The target is a bacterial thioesterase.

Target sequence: MARIRLDIPEGLPFVTEVTVRVGDLNYGNHLGNDALLGLLHEARLQFLASLGWSEMDVGGQASIMADAAIVYKSQGRRGDRLRIEVGAGDLTGSGFDVLYRVSQADTGVLVALAKTALVLFDYAQGRPVRLSDDVRARLEGLSA

Starting binder sequence: EILVLWVPATEDGSIEFDPDKNAFMPIEEINTPEQLREIAEKRAENNGYNAKVVSIEKMRFLGFPALKIVYVDKDDQ

Folding the sequences together gives this model.
């Protein structure tokens, strides 16, 4: 058995910035666990857009999130500017991981590491679909 | 380290509880603390973590029923 970890490489290819807002705070005035997932969602949308895609159009197919995992390193607070690096991780037959590194924009202090697993999905048939060769090639062309 | 994991149900309302057997059950049939704990512990074992389950709850995630599971490393005594 090993310690909890997510293997998130440095140097992910897409970078964006978000600001923690009052609606993102829990009762204790810190960034809530669920709120960070929402900020990652925004970053994921921007990442997909940079590849010419959206959640409903990854090479012509919808995607769904099969799971999400966040390992927290430090707390976020209202007004913090968070730098979010985004990239692709492991590919499967019908999906891929989206990887995230979250840090304080001003100081570089690591806030969180995260992974969301995406699966291409045919809503009409209610089942996963295989990654096309074009989608796979584009994801493999990223230096994750 | 603290890990927060969100596991949404599939569109038919099922949660995968044993990926090695491709085994699923409806999230609506997971109703006891023992069932929830067993699922969380199995997922930690499948990832190879030496982790303690801090909390498990049923919730809605992206419009679907889901489990939210919080783990910590057992060595954080």
């Amino acid at each position: 058995m090993a310690r909890i970890r997510l293997d998130i490489p440095e140097g992910l290819p897409f970078v964006t910035e978000v600001t923690v807002r009052v609606g993102d705070l829990n009762y204790g005035n810190h960034l809530g666990n669920d709120a960070l997932l929402g900020l990652l969602h925004e970053a994921r949308l921007q990442f997909l857009a940079s590849l010419g895609w959206s959640e409903m159009d990854v090479g012509g197919q919808a995607s769904i999130m099969a799971d999400a995992a966040i390992v927290y390193k430090s707390q976020g607070r209202r007004g913090d500017r968070l730098r979010i690096e985004v990239g692709a991780g492991d590919l499967t037959g019908s999906g891929f991981d989206v990887l995230y590194r979250v840090s304080q924009a001003d100081t570089g202090v690591l806030v969180a590491l995260a992974k969301t697993a995406l699966v291409l999905f045919d809503y009409a048939q209610g089942r996963p679909v295989r990654l096309s060769d074009d989608v796979r090639a584009r994801l493999e062309g990223l230096s994750a | 380290e603290i890990l927060v994991l969100w596991v949404p149900a599939t569109e038919d309302g099922s949660i995968e509880f044993d990926p090695d057997k491709n085994a699923f059950m409806p999230i609506e049939e997971i109703n006891t603390p023992e069932q929830l704990r067993e699922i969380a512990e199995k997922r930690a074992e499948n990832n190879g973590y030496n982790a303690k389950v801090v909390s498990i709850e049923k919730m809605r995630f992206l419009g679907f029923p889901a489990l939210k599971i919080v783990y910590v490393d057992k060595d954080d005594q």

Every structure and binding outcome here comes from computation, and none has been measured.

## Candidate 1: E11V and F61I

We begin with two binder mutations. E11, in a loop, grazes the target's F121 and Y123, while F61, on a strand, rests against its L37 and M65. After E11V and F61I, the binder is predicted to bind about as before.

V11 settles against the target's F121, while I61 keeps only a faint contact with M65. A gain may offset a loss, or neither may matter much. The starting design remains our reference.

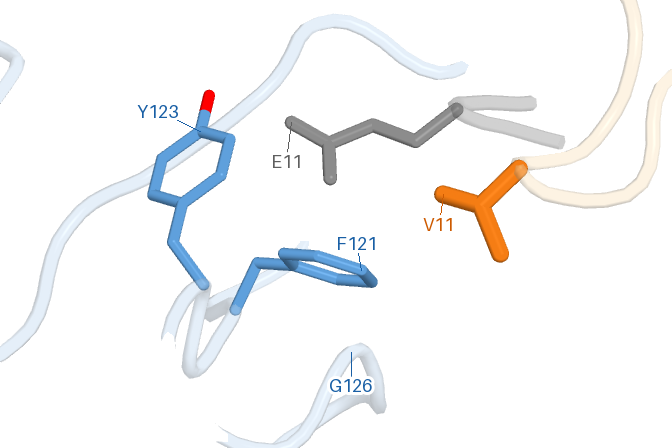
E11V near the target's F121, Y123 and G126, with the old side chain gray, the new one orange and target residues blue. Only one of the repeated predictions is pictured each time, with dashes for its possible hydrogen bonds; the text follows the consensus of the predictions, so the two can differ.

## Candidate 2: Y49V

The binder's loop residue Y49 lies against the target's I4 and hydrogen-bonds to the backbone of its R5. Swapped into the reference, Y49V impairs predicted binding.

The model finds no reliable placement for this binder. Valine is short and has no side-chain donor, so it probably cannot replace either interaction.

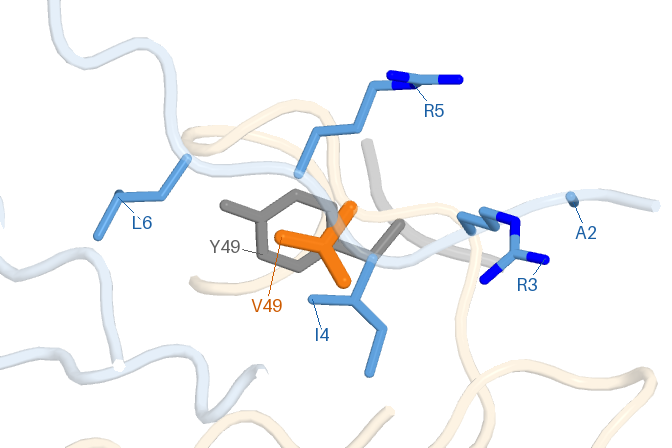
Y49V beside the target's A2, R3, I4, R5 and L6.

## Candidate 3: F61Q

Now F61Q, on its own, replaces the binder ring that covers the target's L37 and M65. The prediction marks this mutation as affinity-reducing.

The binding geometry becomes uncertain. Since isoleucine was tolerated here alongside E11V, a plausible explanation is that a polar amide makes a poor partner for two greasy side chains.

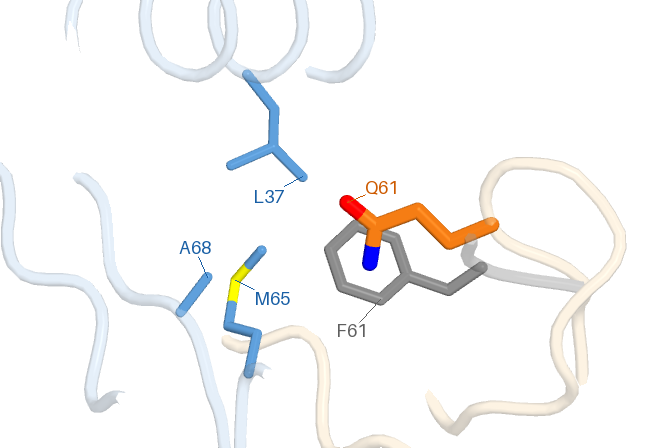
F61Q, laid onto the earlier design's pose, near the target's L37, M65 and A68.

## Candidate 4: G48W

G48, in a binder loop, makes a backbone hydrogen bond with the target's A2. After G48W, the binder is expected to bind more loosely.

No dependable arrangement of the complex emerges. Glycine takes little room and allows unusual backbone angles, so tryptophan may crowd the target or strain the loop.

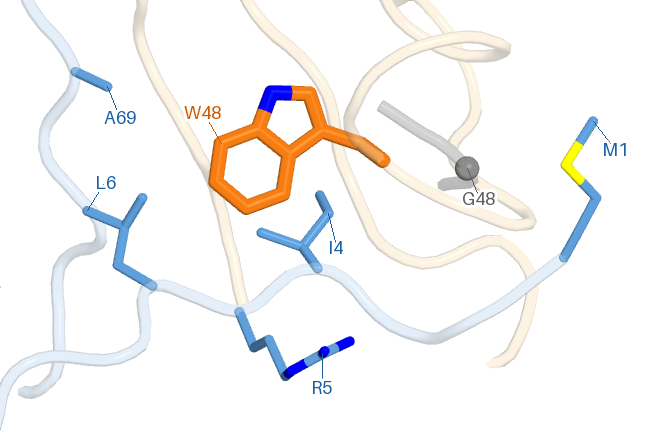
G48W, overlaid on the earlier design's pose, with the target's M1, I4, R5, L6 and A69.

## Candidate 5: K68V

On a binder strand, K68 forms a salt bridge with the target's D34. Putting K68V into the reference weakens computed binding.

Again we have no trustworthy complex to inspect. Valine has neither lysine's reach nor its positive charge, so losing the salt bridge is the likely cost.

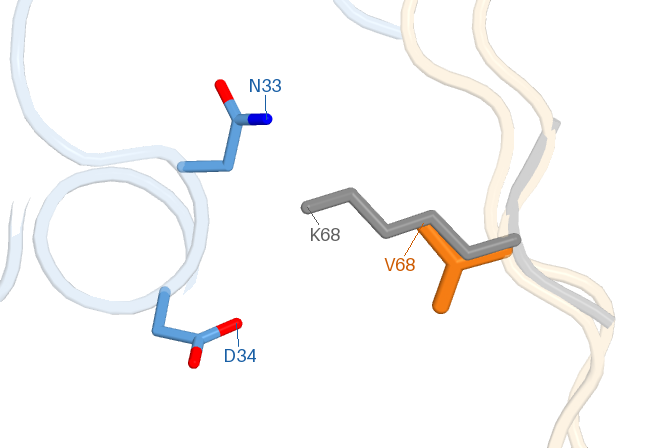
K68V opposite the target's N33 and D34.

## Candidate 6: E45K

E45K reverses a charge on the binder's helix, where the glutamate just brushes the target's M1. The calculation classes it as roughly affinity-neutral.

K45 finds no lasting partner, and elsewhere the binder's W6 loses touch with the target's N33. Charge seems to matter little at this peripheral spot, and we keep the reference.

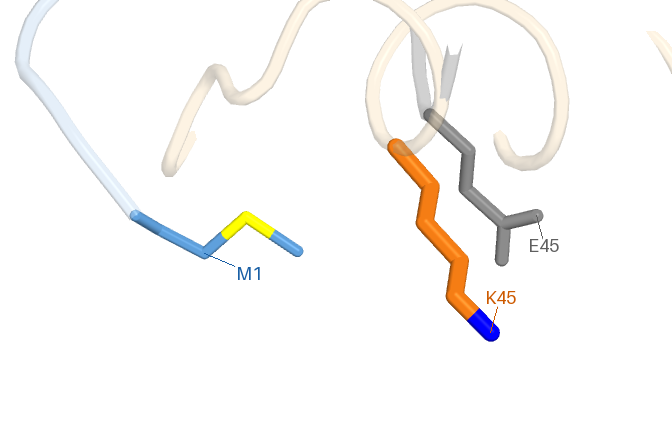
E45K near the target's M1.

## Candidate 7: L3V and F61T

L3, on the binder's first strand, nestles among the target's I4, A69 and V71, and the binder's F61 covers L37 and M65. After L3V and F61T, predicted binding is far looser.

The model cannot settle on a bound position. Both side chains shrink, and threonine adds polarity, so two hydrophobic contacts may suffer at once. We cannot divide the blame between them.

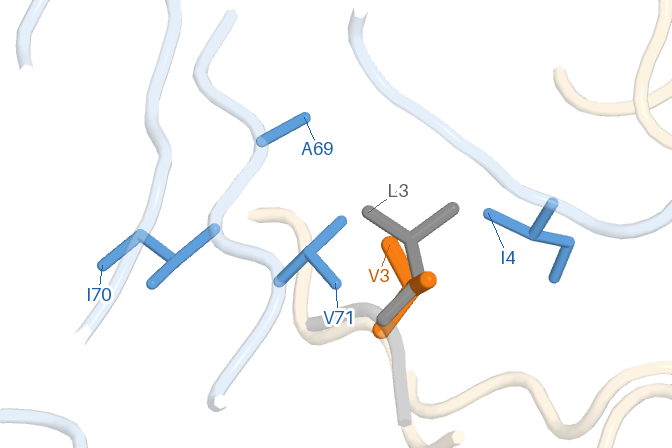
L3V among the target's I4, A69, I70 and V71.

## Candidate 8: E1Q

The binder's first residue, E1, leans on the target's V71 and K73 and forms a salt bridge with that lysine. Swapping in E1Q leaves predicted binding essentially unchanged.

Q1 keeps both contacts and hydrogen-bonds to the target's K73 and the backbone of its I4. The negative charge therefore looks dispensable. The reference stays.

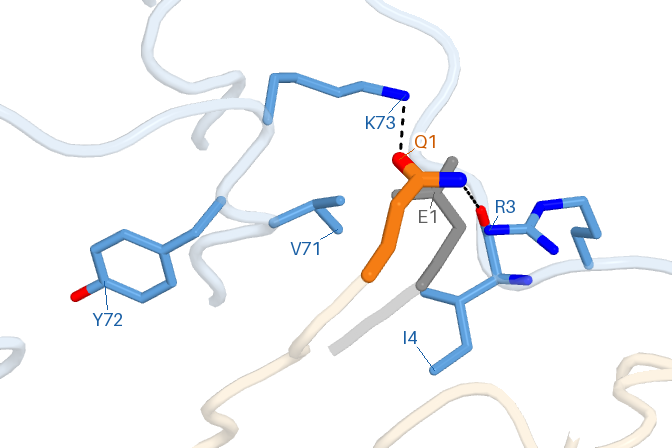
E1Q with the target's R3, I4, V71, Y72 and K73.

## Candidate 9: Y49W

We return to the binder's Y49, with its packing on the target's I4 and its hydrogen bond to the R5 backbone. Y49W is computed to be affinity-enhancing.

Tryptophan preserves both interactions, and the binder's L3 now also reaches the target's L6. Like tyrosine, and unlike valine, it combines an aromatic surface with a hydrogen-bond donor, and its larger ring may fit this segment more snugly. This candidate becomes the reference.

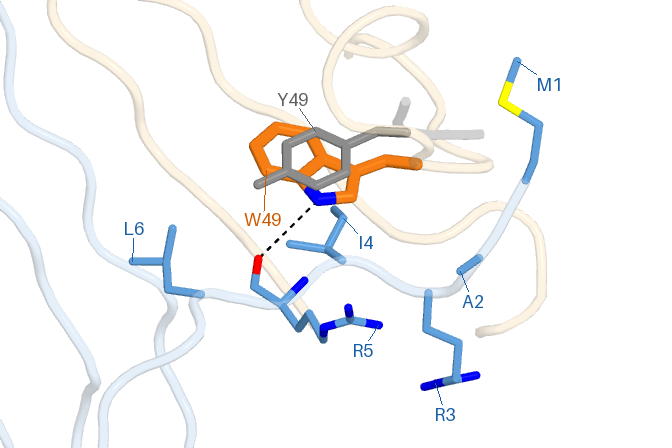
Y49W alongside the target's residues M1 through L6.

## Candidate 10: E1W and E11V

Both mutations remove a binder glutamate. E1 contacts the target's V71 and pairs with its K73, while E11 now skims its F121 and G126. After E1W and E11V, the binder is expected to bind much more weakly.

There is no convincing model of the complex. E11V appeared earlier without net harm, which casts suspicion on the bulk of W1, but neither mutation is tested alone.

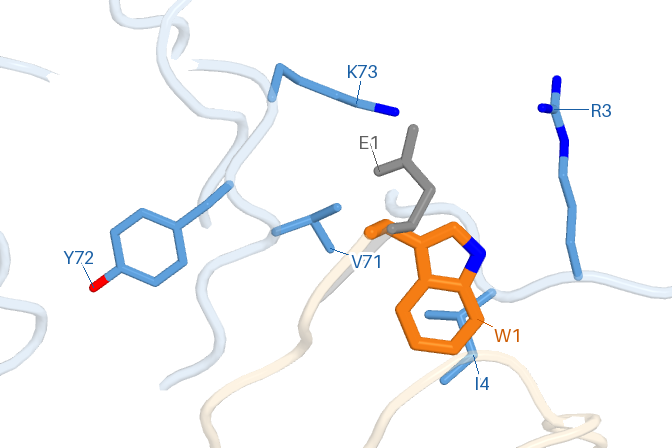
E1W near the target's R3, I4, V71, Y72 and K73.

## Candidate 11: F64L

F64 sits on a binder strand and makes no consistent contact with the target. Introduced into the reference, F64L boosts predicted binding.

Leucine makes no consistent contact either, so the contacts do not explain the gain. An effect on the binder's own packing is possible. F64L joins Y49W in the reference.

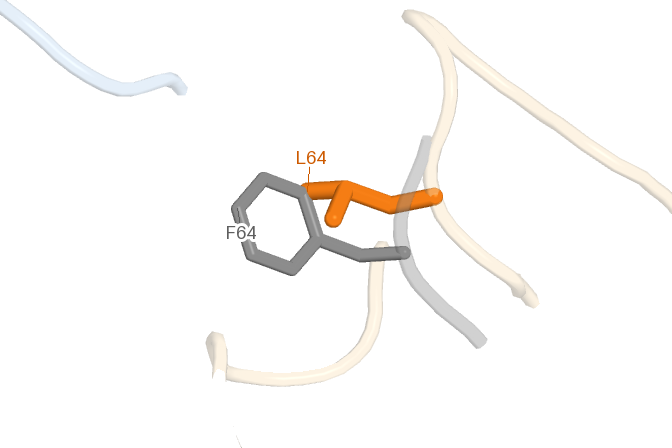
F64L, with no target residue close enough to be drawn.

## Candidate 12: L62N

L62, in a binder loop, rests on the target's M65. The predicted verdict on L62N is about affinity-neutral.

Asparagine gives up that contact and finds no stable replacement, which suggests this leucine contributes little. We leave the reference as it is.

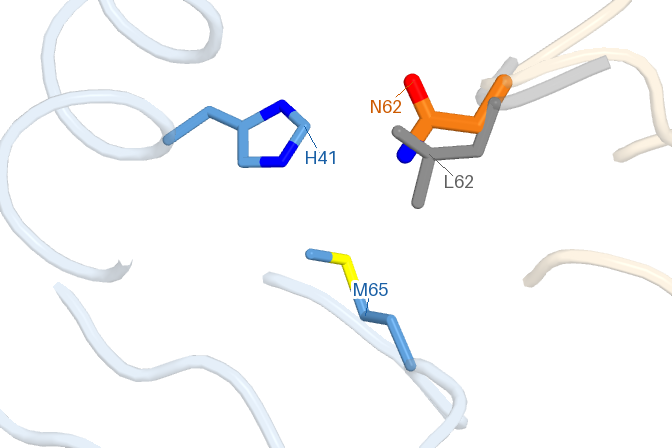
L62N near the target's H41 and M65.

## Candidate 13: E1S and F61Y

In the current reference, the binder's E1 touches the target's I4, V71 and K73, with a salt bridge to K73. The binder's F61 still covers L37 and M65. After E1S and F61Y, modelled binding is tighter.

S1 retains only the I4 contact, while Y61 keeps both of the ring's partners. The binder's P8 shifts from the target's A66 to M65, and its L62 from M65 to H41. This rearrangement may help, but neither mutation can be credited alone. Both enter the reference.

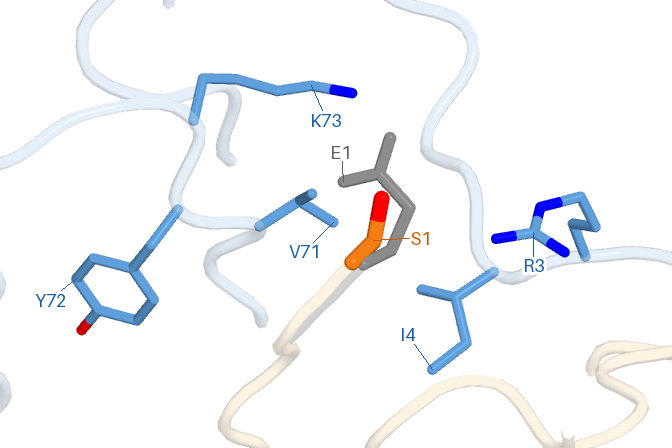
E1S beside the target's R3, I4, V71, Y72 and K73.

## Candidate 14: E11Q

The binder's E11 now lies against the target's Y123. Placed in the reference, E11Q makes no clear difference to computed binding.

Glutamine touches Y123 only lightly, so neither the charge nor close packing seems important here. We keep E11.

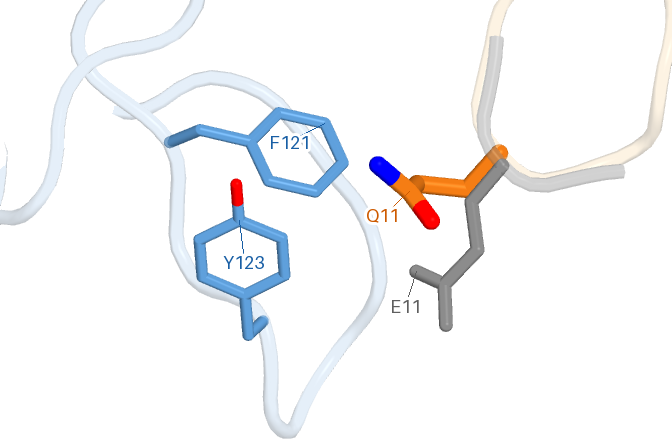
E11Q near the target's F121 and Y123.

## Candidate 15: V7Y

V7, on the binder's first strand, makes glancing contact with the target's A66 and D67. V7Y is predicted to be strongly affinity-reducing.

Tyrosine only grazes D67, yet contacts change all along the strand. The binder's P8 gains the target's A66 and D67, and its L62 regains M65, but the binder's S1, L3 and L5 lose I4, L6 and D67, respectively. The large ring may push the strand out of its preferred position.

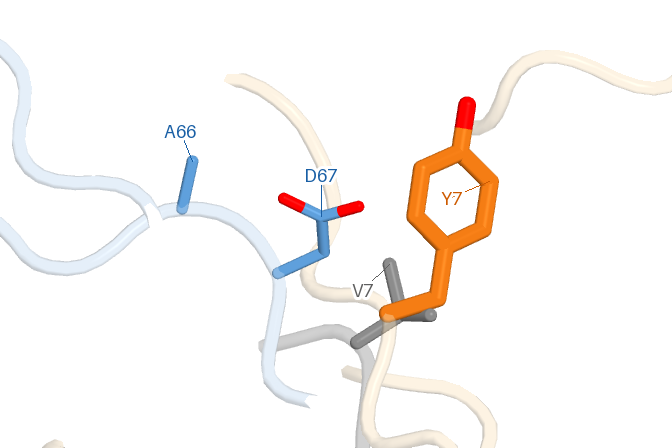
V7Y next to the target's A66 and D67.

## Candidate 16: L3Q

The binder's L3 is now surrounded by the target's I4, L6, A69 and V71. After L3Q, the binder is expected to hold on less tightly.

Glutamine keeps only I4 and V71. The binder's S1 also loses I4, and its G48 and W49 lose their hydrogen bonds to the target's A2 and R5. Leucine probably anchors a hydrophobic cluster that holds the target's N-terminal segment in place.

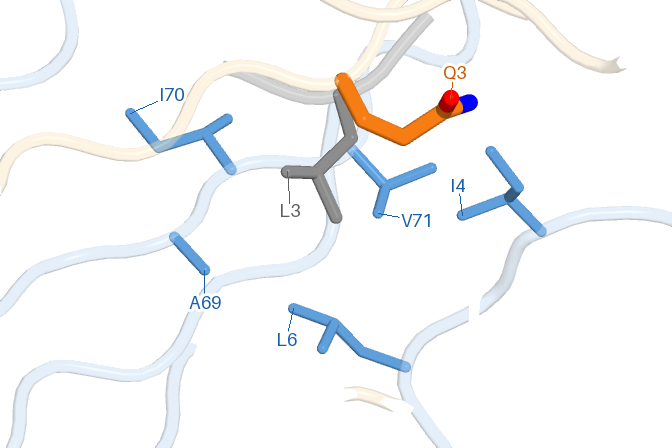
L3Q among the target's I4, L6, A69, I70 and V71.

## Candidate 17: L5W and G48Y

The binder's strand residue L5 lies against the target's D67 and A69, and its G48 shares a backbone hydrogen bond with A2. Together, L5W and G48Y severely impair predicted binding.

W5 keeps both contacts and adds a hydrogen bond to D67, and Y48 keeps the backbone bond. However, the binder's W49 loses its bond to the target's R5. Bulk at position 48 may disturb the loop, consistent with G48W, though W5 could also contribute.

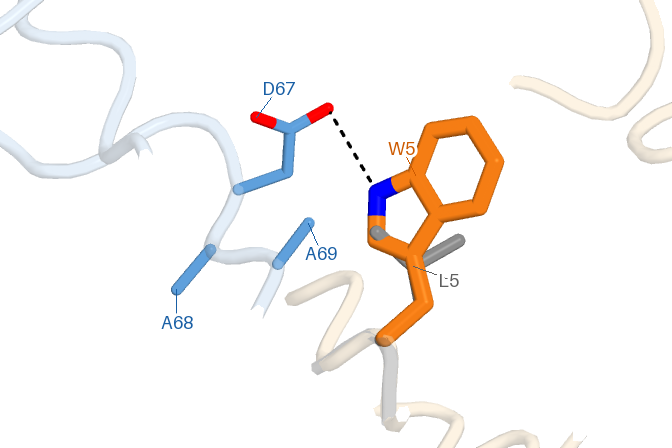
L5W against the target's D67, A68 and A69.

## What this target wants

The best design overall is candidate 13, which carries E1S, Y49W, F61Y and F64L and is predicted to bind far better than the starting design.

Final binder sequence: SILVLWVPATEDGSIEFDPDKNAFMPIEEINTPEQLREIAEKRAENNGWNAKVVSIEKMRYLGLPALKIVYVDKDDQ

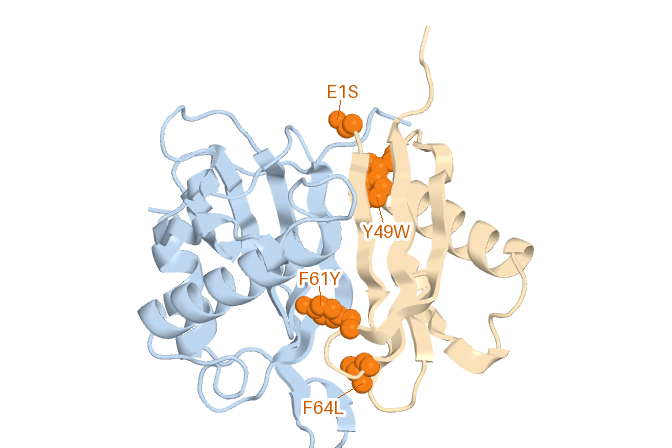
The final complex, with the target pale blue, the binder pale orange and the side chains that differ from the start as orange spheres.

The modelled interface rests on strand pairing: the binder's I2, V4 and W6 make backbone hydrogen bonds with the target's Y72, I70 and A68. W6 also lies against the target's N33, D34 and L37, and the binder's R43 pairs with D67. These binder residues were never varied, so their importance is inferred from structure alone.

Around that strand, the predictions favor leucine at binder position 3 for the cluster around the target's I4, and an aromatic hydrogen-bond donor at 49, preferably tryptophan. They favor glycine at 48, lysine at 68 opposite the target's D34, and a largely hydrophobic side chain at 61 over the target's L37 and M65. Tyrosine at 61 does well together with serine at 1, and leucine is preferred to phenylalanine at 64 for reasons the contacts leave open.

Binder positions 11, 45 and 62 tolerate the substitutions tried in otherwise mild candidates, and position 1 needs no charge. The predictions argue against large rings at 7 and 48, glutamine at 3 or 61, and valine at 49 or 68. They also advise caution with tryptophan at 1 or 5, although each was tried only alongside another mutation.